Engineer: The target is 2,4-dihydroxyhept-2-ene-1,7-dioic acid aldolase from Synergistales.

Target sequence: MANMKERLRNGEALIGTFAVVPSTDSIEILALGGFDFAVLDREHGPHSVEKLQDMVRVAQLHEMGTLVRVPENCEKEILWALDTGADGVLVPMIETASDAANAVKASKYAPIGHRGVALVRSSRYGSLEISSYLNKANEDTFVALQCENTKGLANLEEIASTPGVDMIFFGPFDMSASLGIPGKVDDPKVRDAAARVLDVCKKFGKAAGTFATSADGAARYIKEGFNAVGLGIEAAIYLNAVTSLVKAAKDEAKK

Starting minibinder: MSREEYLELFERWFMRMFERDLRQFRRWARENGVSEEEFEERKREMVRNYMAIFREQLGDFLS

Predicted structure:
Amino acid sequence: MANMKERLRNGEALIGTFAVVPSTDSIEILALGGFDFAVLDREHGPHSVEKLQDMVRVAQLHEMGTLVRVPENCEKEILWALDTGADGVLVPMIETASDAANAVKASKYAPIGHRGVALVRSSRYGSLEISSYLNKANEDTFVALQCENTKGLANLEEIASTPGVDMIFFGPFDMSASLGIPGKVDDPKVRDAAARVLDVCKKFGKAAGTFATSADGAARYIKEGFNAVGLGIEAAIYLNAVTSLVKAAKDEAKK
Amino acid sequence: MSREEYLELFERWFMRMFERDLRQFRRWARENGVSEEEFEERKREMVRNYMAIFREQLGDFLS
């Protein structure tokens, strides 16, 4: 089955979501619901590495892609995320080419980077032929970098052109906050930043990702040329569905 | 728990998911000479805007 990287190279537009609930059942439901990937969020979610690994295992059984959002651009966080067997990482707060290079080198084995080799789930506990595994992992591991403030936007060409970067992930809410207009994601300044991300990604042959809070917003981003959209946050989707169902039933009962 | 107390707790919970956005907005305010009093007013507007945008996903517990 084609992984996220292959699907994006084939021109597919992928719809995923952000997962903050540390539950394998929740991940399975997201996959059954048809999401193409989940961002397993260690920046805002309480996922232990052990739970994260179980969530990755469940997603893989359903052929749903996994990116781990690490809490920071830190070698150990990236290593622990990838050792679970996740498809890749989403690294926040990338502002410079040096930040991008650090994330790539932490994500890739020698000679491309300095990710440590271990007998963990990603290497199938040593059951794989080692040189074939290392080469395949370097080829397949997906490195997505967040563009989420004006400094990163100013340096975007150097960031996106860094060898080993697969995706620039535009954060419209973060960018709006960096611009002093938090939450105004449709403001021309935020729209112009999104367009800049698309232009740079096209120039350097990289995928472009972003975040949306509605199906219409996600569709709009895809039509504009984004290759992947994180649609909502799974906890919020679940809470809204339950709240709306109960309210509708109570309102109907009062008729 | 009163409706007002619940809404305050919900806002605090919700905004923890955007702590980095708040830090970036505060940095912008400092760089642009925005007074602390004006920043607190803009921060309240930020919270209202984020809540409005995510309303469909978060539901309205008390409406």
């Amino acid at each position: 089955m084609a992984n996220m990287k292959e699907r994006l190279r084939n021109g597919e537009a992928l719809i995923g979501t952000f997962a903050v609930v540390p539950s394998t059942d929740s991940i399975e439901i997201l996959a059954l619901g048809g999401f193409d990937f989940a961002v397993l969020d260690r920046e805002h979610g309480p996922h232990s590495v052990e739970k994260l690994q179980d969530m990755v295992r469940v997603a893989q059984l359903h052929e749903m892609g996994t990116l781990v959002r690490v809490p920071e651009n830190c070698e150990k966080e990236i290593l622990w995320a990838l050792d679970t067997g996740a498809d890749g990482v989403l690294v926040p707060m990338i502002e410079t080419a040096s930040d991008a290079a650090n994330a790539v080198k932490a994500s890739k084995y020698a000679p491309i980077g300095h990710r440590g080799v271990a007998l963990v789930r990603s290497s199938r506990y040593g059951s794989l032929e080692i040189s074939s595994y290392l080469n395949k992992a370097n080829e397949d591991t997906f490195v997505a970098l967040q563009c989420e403030n004006t400094k990163g936007l100013a340096n975007l060409e150097e960031i996106a052109s860094t060898p080993g970067v697969d995706m620039i992930f535009f954060g419209p809410f973060d960018m709006s906050a960096s611009l002093g207009i938090p939450g105004k994601v449709d403001d021309p300044k935020v729209r112009d930043a999104a367009a800049r991300v698309l232009d740079v990604c096209k120039k350097f042959g990289k995928a472009a990702g972003t975040f949306a809070t509605s199906a219409d917003g996600a569709a709009r981003y895809i039509k504009e040329g984004f290759n992947a959209v994180g649609l909502g946050i799974e906890a919020a989707i679940y809470l809204n569905a339950v709240t709306s169902l109960v309210k509708a039933a109570k309102d109907e009962a009062k008729k | 728990m009163s409706r007002e107390e619940y809404l305050e707790l919900f806002e605090r919970w919700f905004m923890r998911m955007f702590e980095r956005d708040l830090r970036q907005f505060r940095r912008w305010a400092r760089e642009n000479g925005v007074s602390e009093e004006e920043f607190e007013e803009r921060k309240r507007e930020m919270v209202r805007n984020y809540m409005a945008i995510f309303r469909e996903q978060l539901g309205d517990f008390l409406s």

Analyst: All structures and binding effects discussed here are computed, not measured.

Engineer: In the binder's first helix, Phe25 rests against target Gly180 and Pro182. What does phenylalanine 25 to glycine do?

Analyst: The predicted effect is strongly negative, so the start remains the incumbent. No reliable pose emerges. Glycine removes the ring, probably costing both packing and helix stability.

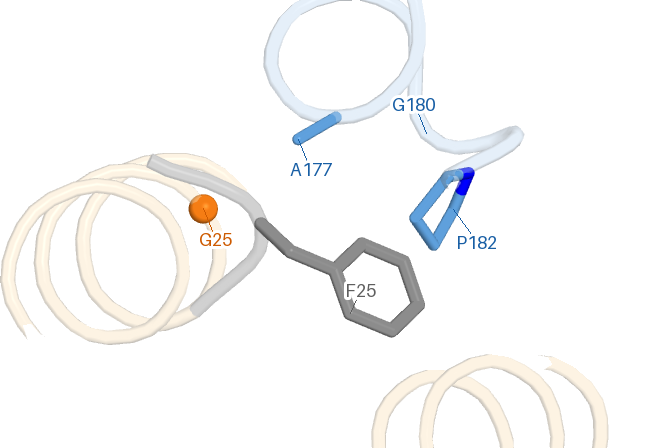
Phenylalanine 25 to glycine, overlaid on the earlier pose near target Ala177, Gly180 and Pro182, with the old residue gray, the new orange and the target blue. Here and below, any dashes link polar atoms that lie close in one sampled model; the text goes by what most predictions agree on, which may be fewer bonds.

Engineer: Tyr50, in the binder's second helix, touches target Phe173, Pro182 and Gly183 and hydrogen-bonds to Phe173's backbone. What about tyrosine 50 to threonine?

Analyst: This design is expected to be a weaker binder. Its placement is uncertain, but threonine is probably too short to cover that patch.

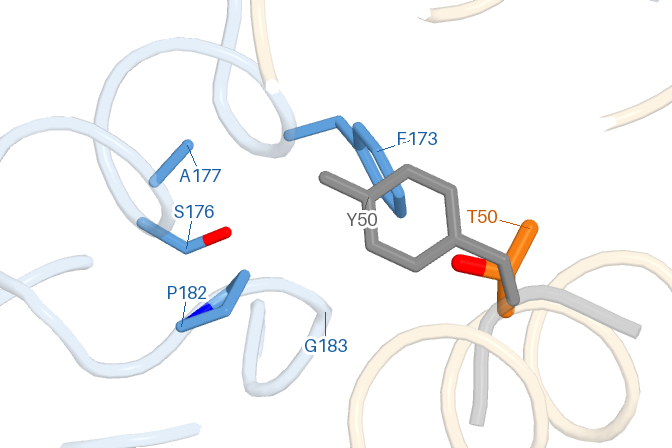
Tyrosine 50 to threonine, near target Phe173, Pro182 and Gly183.

Engineer: And glutamine 24 to arginine? This first-helix glutamine touches target Ser178 and hydrogen-bonds to Asn149 and Glu148's backbone.

Analyst: The predicted effect is negative, with no dependable pose. A long, charged side chain may not fit where the neutral amide makes its bonds.

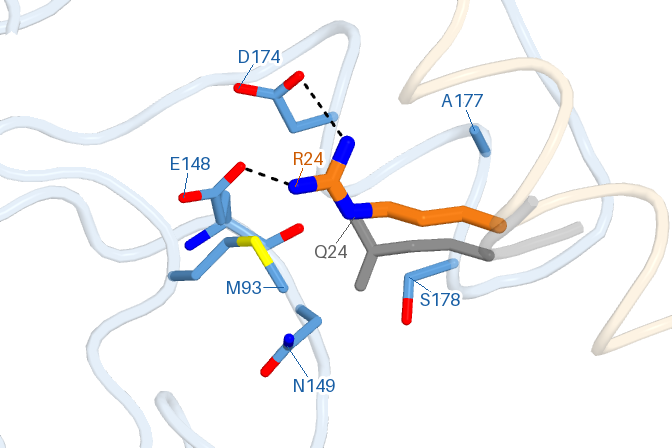
Glutamine 24 to arginine, near target Glu148, Asn149 and Ser178.

Engineer: How does tyrosine 50 to phenylalanine fare at the target's Phe173 patch?

Analyst: It is expected to bind more weakly, and its position is unresolved. Phenylalanine keeps the ring, so the hydroxyl's backbone bond probably matters. Threonine's hydroxyl presumably cannot reach that far.

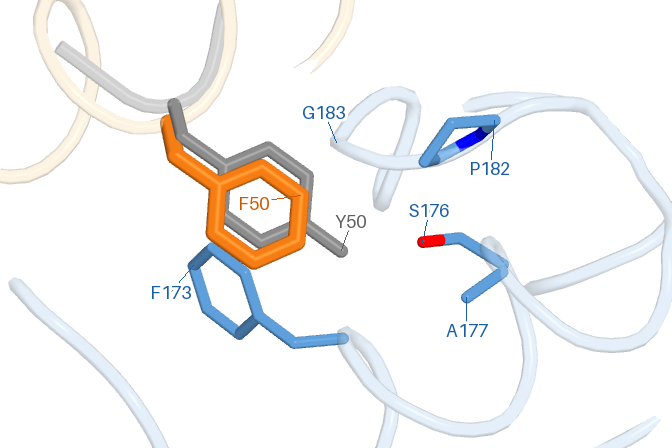
Tyrosine 50 to phenylalanine, near target Phe173, Pro182 and Gly183.

Engineer: What about arginine 16 to glycine, where the first helix only grazes target His44?

Analyst: The predicted effect is positive, making this design the incumbent. Glycine also just grazes His44. Elsewhere, binder Tyr6 gains packing against target Val21, Ala235 and Tyr238, while binder Phe54 leaves target Phe173, Phe211 and Thr213. Removing the bulky arginine may let the helix settle differently.

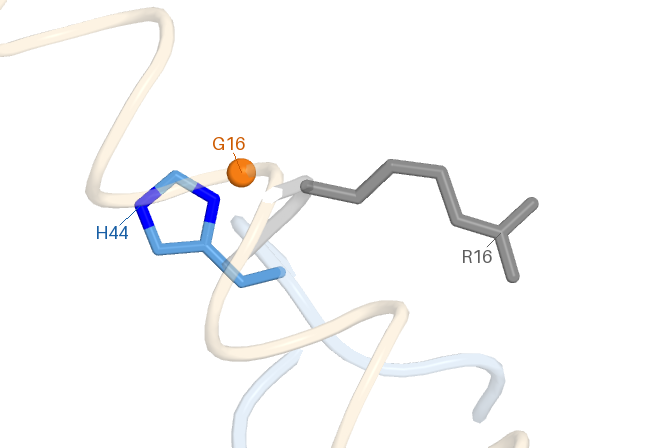
Arginine 16 to glycine, near target His44.

Engineer: First-helix Asp21 lies against target Ala177 and Asp174, close to the latter's like charge. What follows from aspartate 21 to asparagine?

Analyst: A weaker binder than the incumbent is expected. Asparagine hydrogen-bonds to target Asp174 and adds contact with Phe173, but the pose shifts and binder Tyr6 loses its new packing. That loss may outweigh the relief of repulsion.

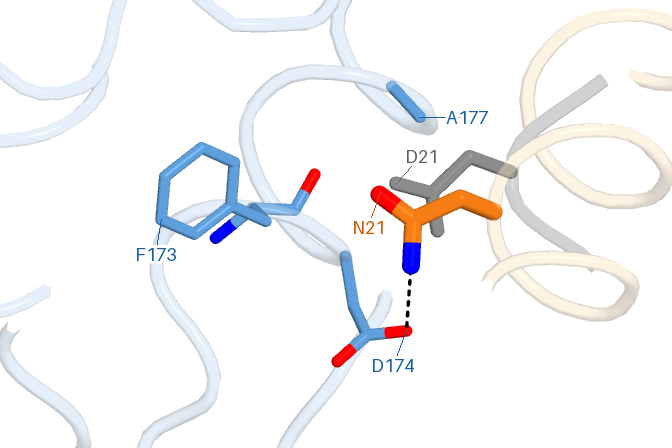
Aspartate 21 to asparagine, near target Phe173, Asp174 and Ala177.

Engineer: And aspartate 21 to serine, beside the same target Asp174?

Analyst: Here too the predicted effect is negative. Serine hydrogen-bonds to Asp174, yet binder Tyr6 loses the same contacts. Both substitutions suggest that a local bond can come at the expense of distant packing.

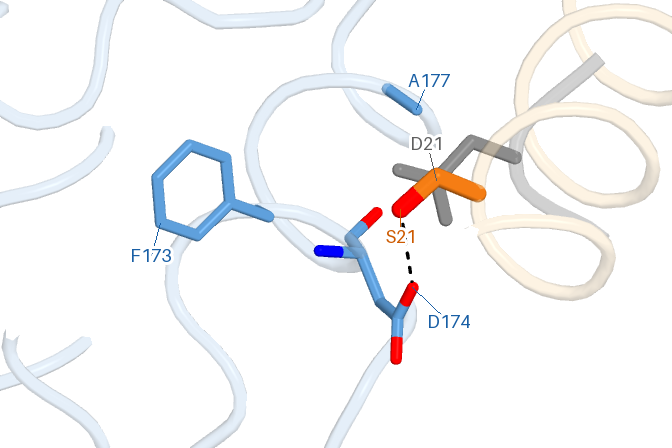
Aspartate 21 to serine, near target Phe173, Asp174 and Ala177.

Engineer: First-helix Leu9 nestles against target Val20, Val21, Pro22 and Pro46. What does leucine 9 to tyrosine give?

Analyst: Predicted binding is essentially unchanged, so leucine stays. Tyrosine touches the same residues, although binder Trp13 loses contact with target Phe18. This nonpolar patch seems to accept a larger side chain without rewarding it.

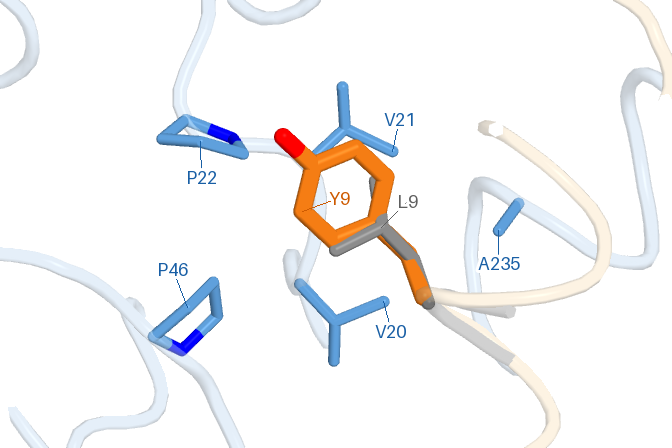
Leucine 9 to tyrosine, near target Val20, Val21, Pro22 and Pro46.

Engineer: Second-helix Glu45 forms a salt bridge with target Lys184. What about glutamate 45 to arginine?

Analyst: That has a negative predicted effect. Arginine finds no lasting partner, and binder Trp13 loses target Phe18. The likely cost is replacing an attractive charge pair with two positive charges.

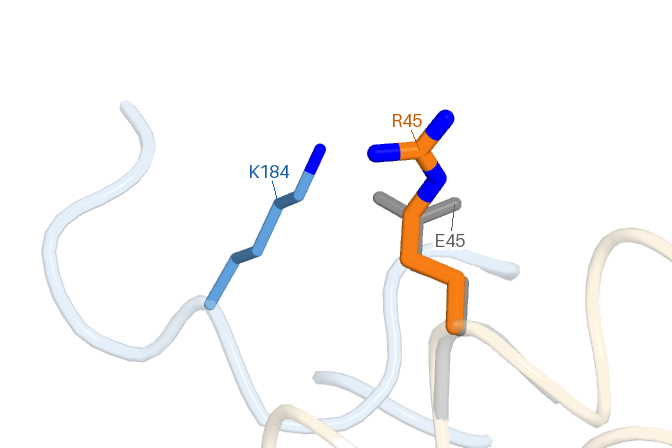
Glutamate 45 to arginine, near target Lys184.

Engineer: And arginine 12 to glutamate, where the first helix leans on target Pro46?

Analyst: This is expected to be a much weaker binder. Glutamate holds no steady contact, and the pose moves. Binder Val-free second-helix residues aside, the notable loss is Tyr6's packing against target Val21, Ala235 and Tyr238. Arginine may help position the first helix.

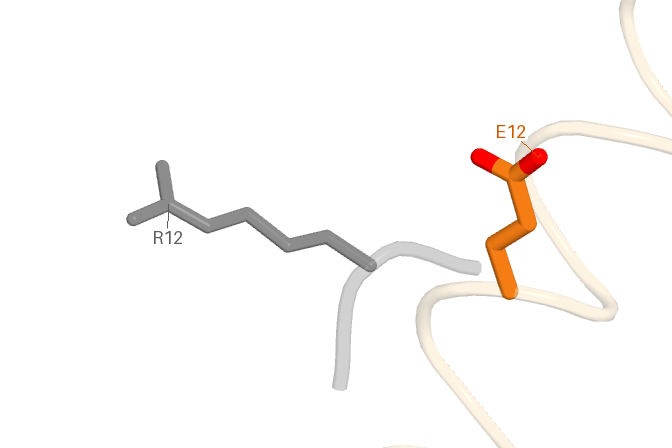
Arginine 12 to glutamate, with the old binder overlaid on the new pose and no target residue near enough to draw.

Engineer: What does phenylalanine 25 to glutamine do, where the ring meets target Gly180 and Pro182?

Analyst: The predicted effect is strongly negative, and the binder cannot be placed reliably. Glutamine suits helices, so lost ring packing is the likelier explanation shared with glycine.

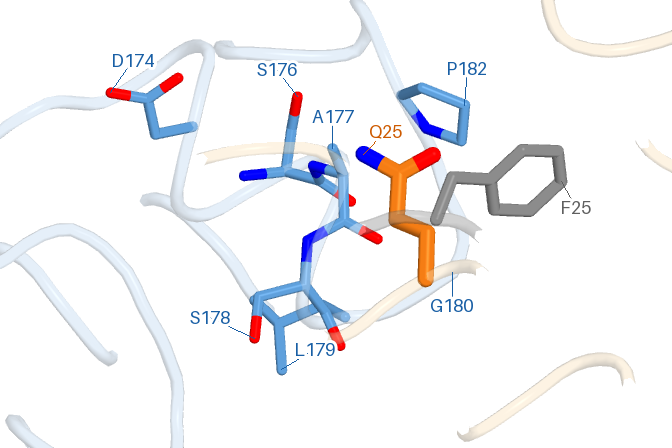
Phenylalanine 25 to glutamine, overlaid on the earlier pose near target Ala177, Gly180 and Pro182.

Engineer: First-helix Tyr6 contacts target Val21, Ala235, Tyr238 and Leu239. How about tyrosine 6 to glutamate?

Analyst: A far weaker binder is expected. Glutamate makes no persistent contact, and binder Leu9 loses target Val21, Pro22 and Pro46. A charge probably suits this hydrophobic surface poorly, loosening the neighbouring packing too.

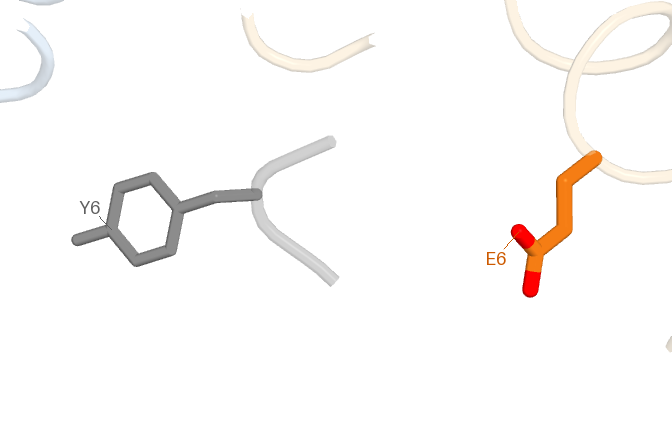
Tyrosine 6 to glutamate, with the old binder overlaid on the new pose and no target residue within drawing range.

Engineer: Second-helix Ile53 sits against target Phe173. What happens with isoleucine 53 to valine?

Analyst: The predicted effect is positive, and Val53 joins Gly16 in the incumbent. Valine keeps the contact, while binder Tyr50 regains its hydrogen bond to Phe173's backbone. The smaller side chain may let Tyr50 seat better.

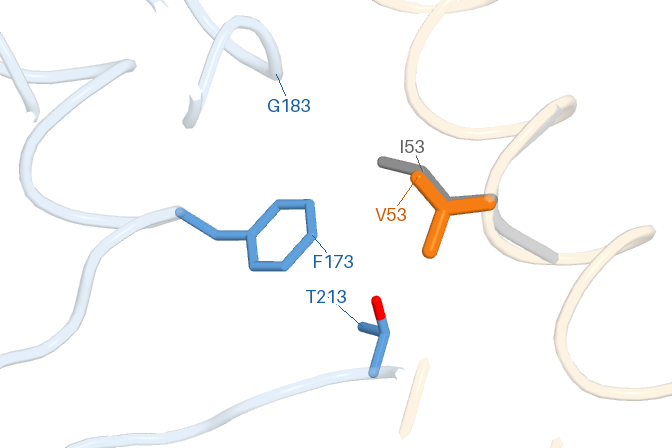
Isoleucine 53 to valine, near target Phe173, Gly183 and Thr213.

Engineer: And arginine 42 to tyrosine, where the second helix brushes target Gly180?

Analyst: It is expected to bind more weakly than the incumbent. Tyrosine has no stable partner. Binder Met17 and Asn49 gain contacts, but Tyr6 loses target Val21, Tyr238 and Leu239. That may be the cost, though how the change spreads so far is unclear.

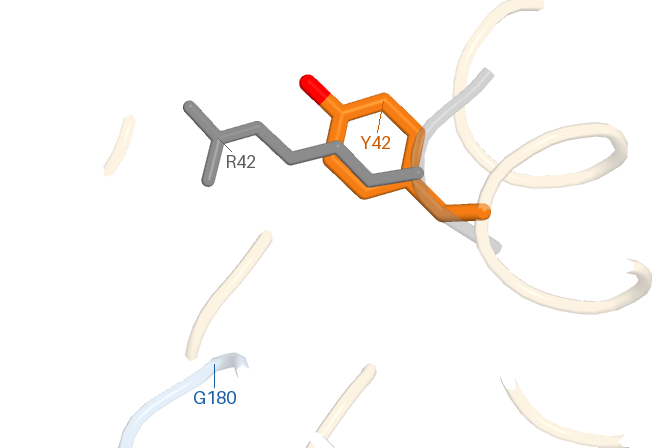
Arginine 42 to tyrosine, near target Gly180.

Engineer: First-helix Arg3 only skims target Leu239. What about arginine 3 to alanine?

Analyst: This design is expected to be a stronger binder and becomes the incumbent. Alanine also scarcely reaches Leu239, so the contacts do not explain the gain.

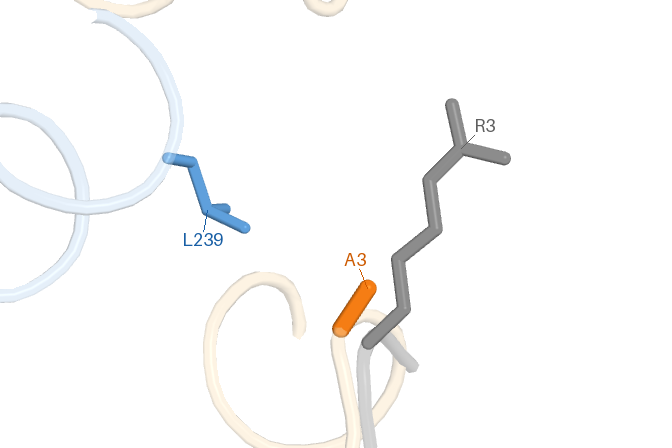
Arginine 3 to alanine, near target Leu239.

Engineer: Which design ranks highest overall?

Analyst: The one carrying Ala3, Gly16 and Val53. It has a confidently modelled interface and is expected to be a much stronger binder than the start.

Final sequence: MSAEEYLELFERWFMGMFERDLRQFRRWARENGVSEEEFEERKREMVRNYMAVFREQLGDFLS

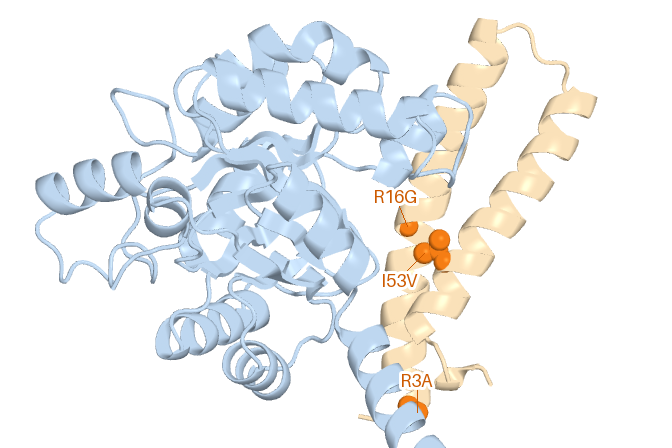
The final complex, with the target pale blue, the binder pale orange and side chains differing from the start as orange spheres.

Engineer: What does this target want from a binder?

Analyst: The predictions favor aromatic packing from binder Tyr6 near target Val21 and Tyr238, and from binder Phe25 on target Gly180 and Pro182. Against target Phe173, they favor tyrosine at position 50, hydroxyl included, beside a compact valine at 53. Position 9 accepts leucine or tyrosine. Binder Trp13's packing and Arg20's salt bridges to target Glu43 and Glu148 also feature, though no substitution tests them.

Among the binder's polar residues, the predictions favor Gln24's amide, Arg12 against target Pro46, Glu45 opposite target Lys184, and Asp21 despite its like-charged neighbour. Alanine at 3 and glycine at 16 outrank arginine. They disfavor removing the key rings, reversing the charge at 12 or 45, and substitutions that add contacts while dislodging Tyr6.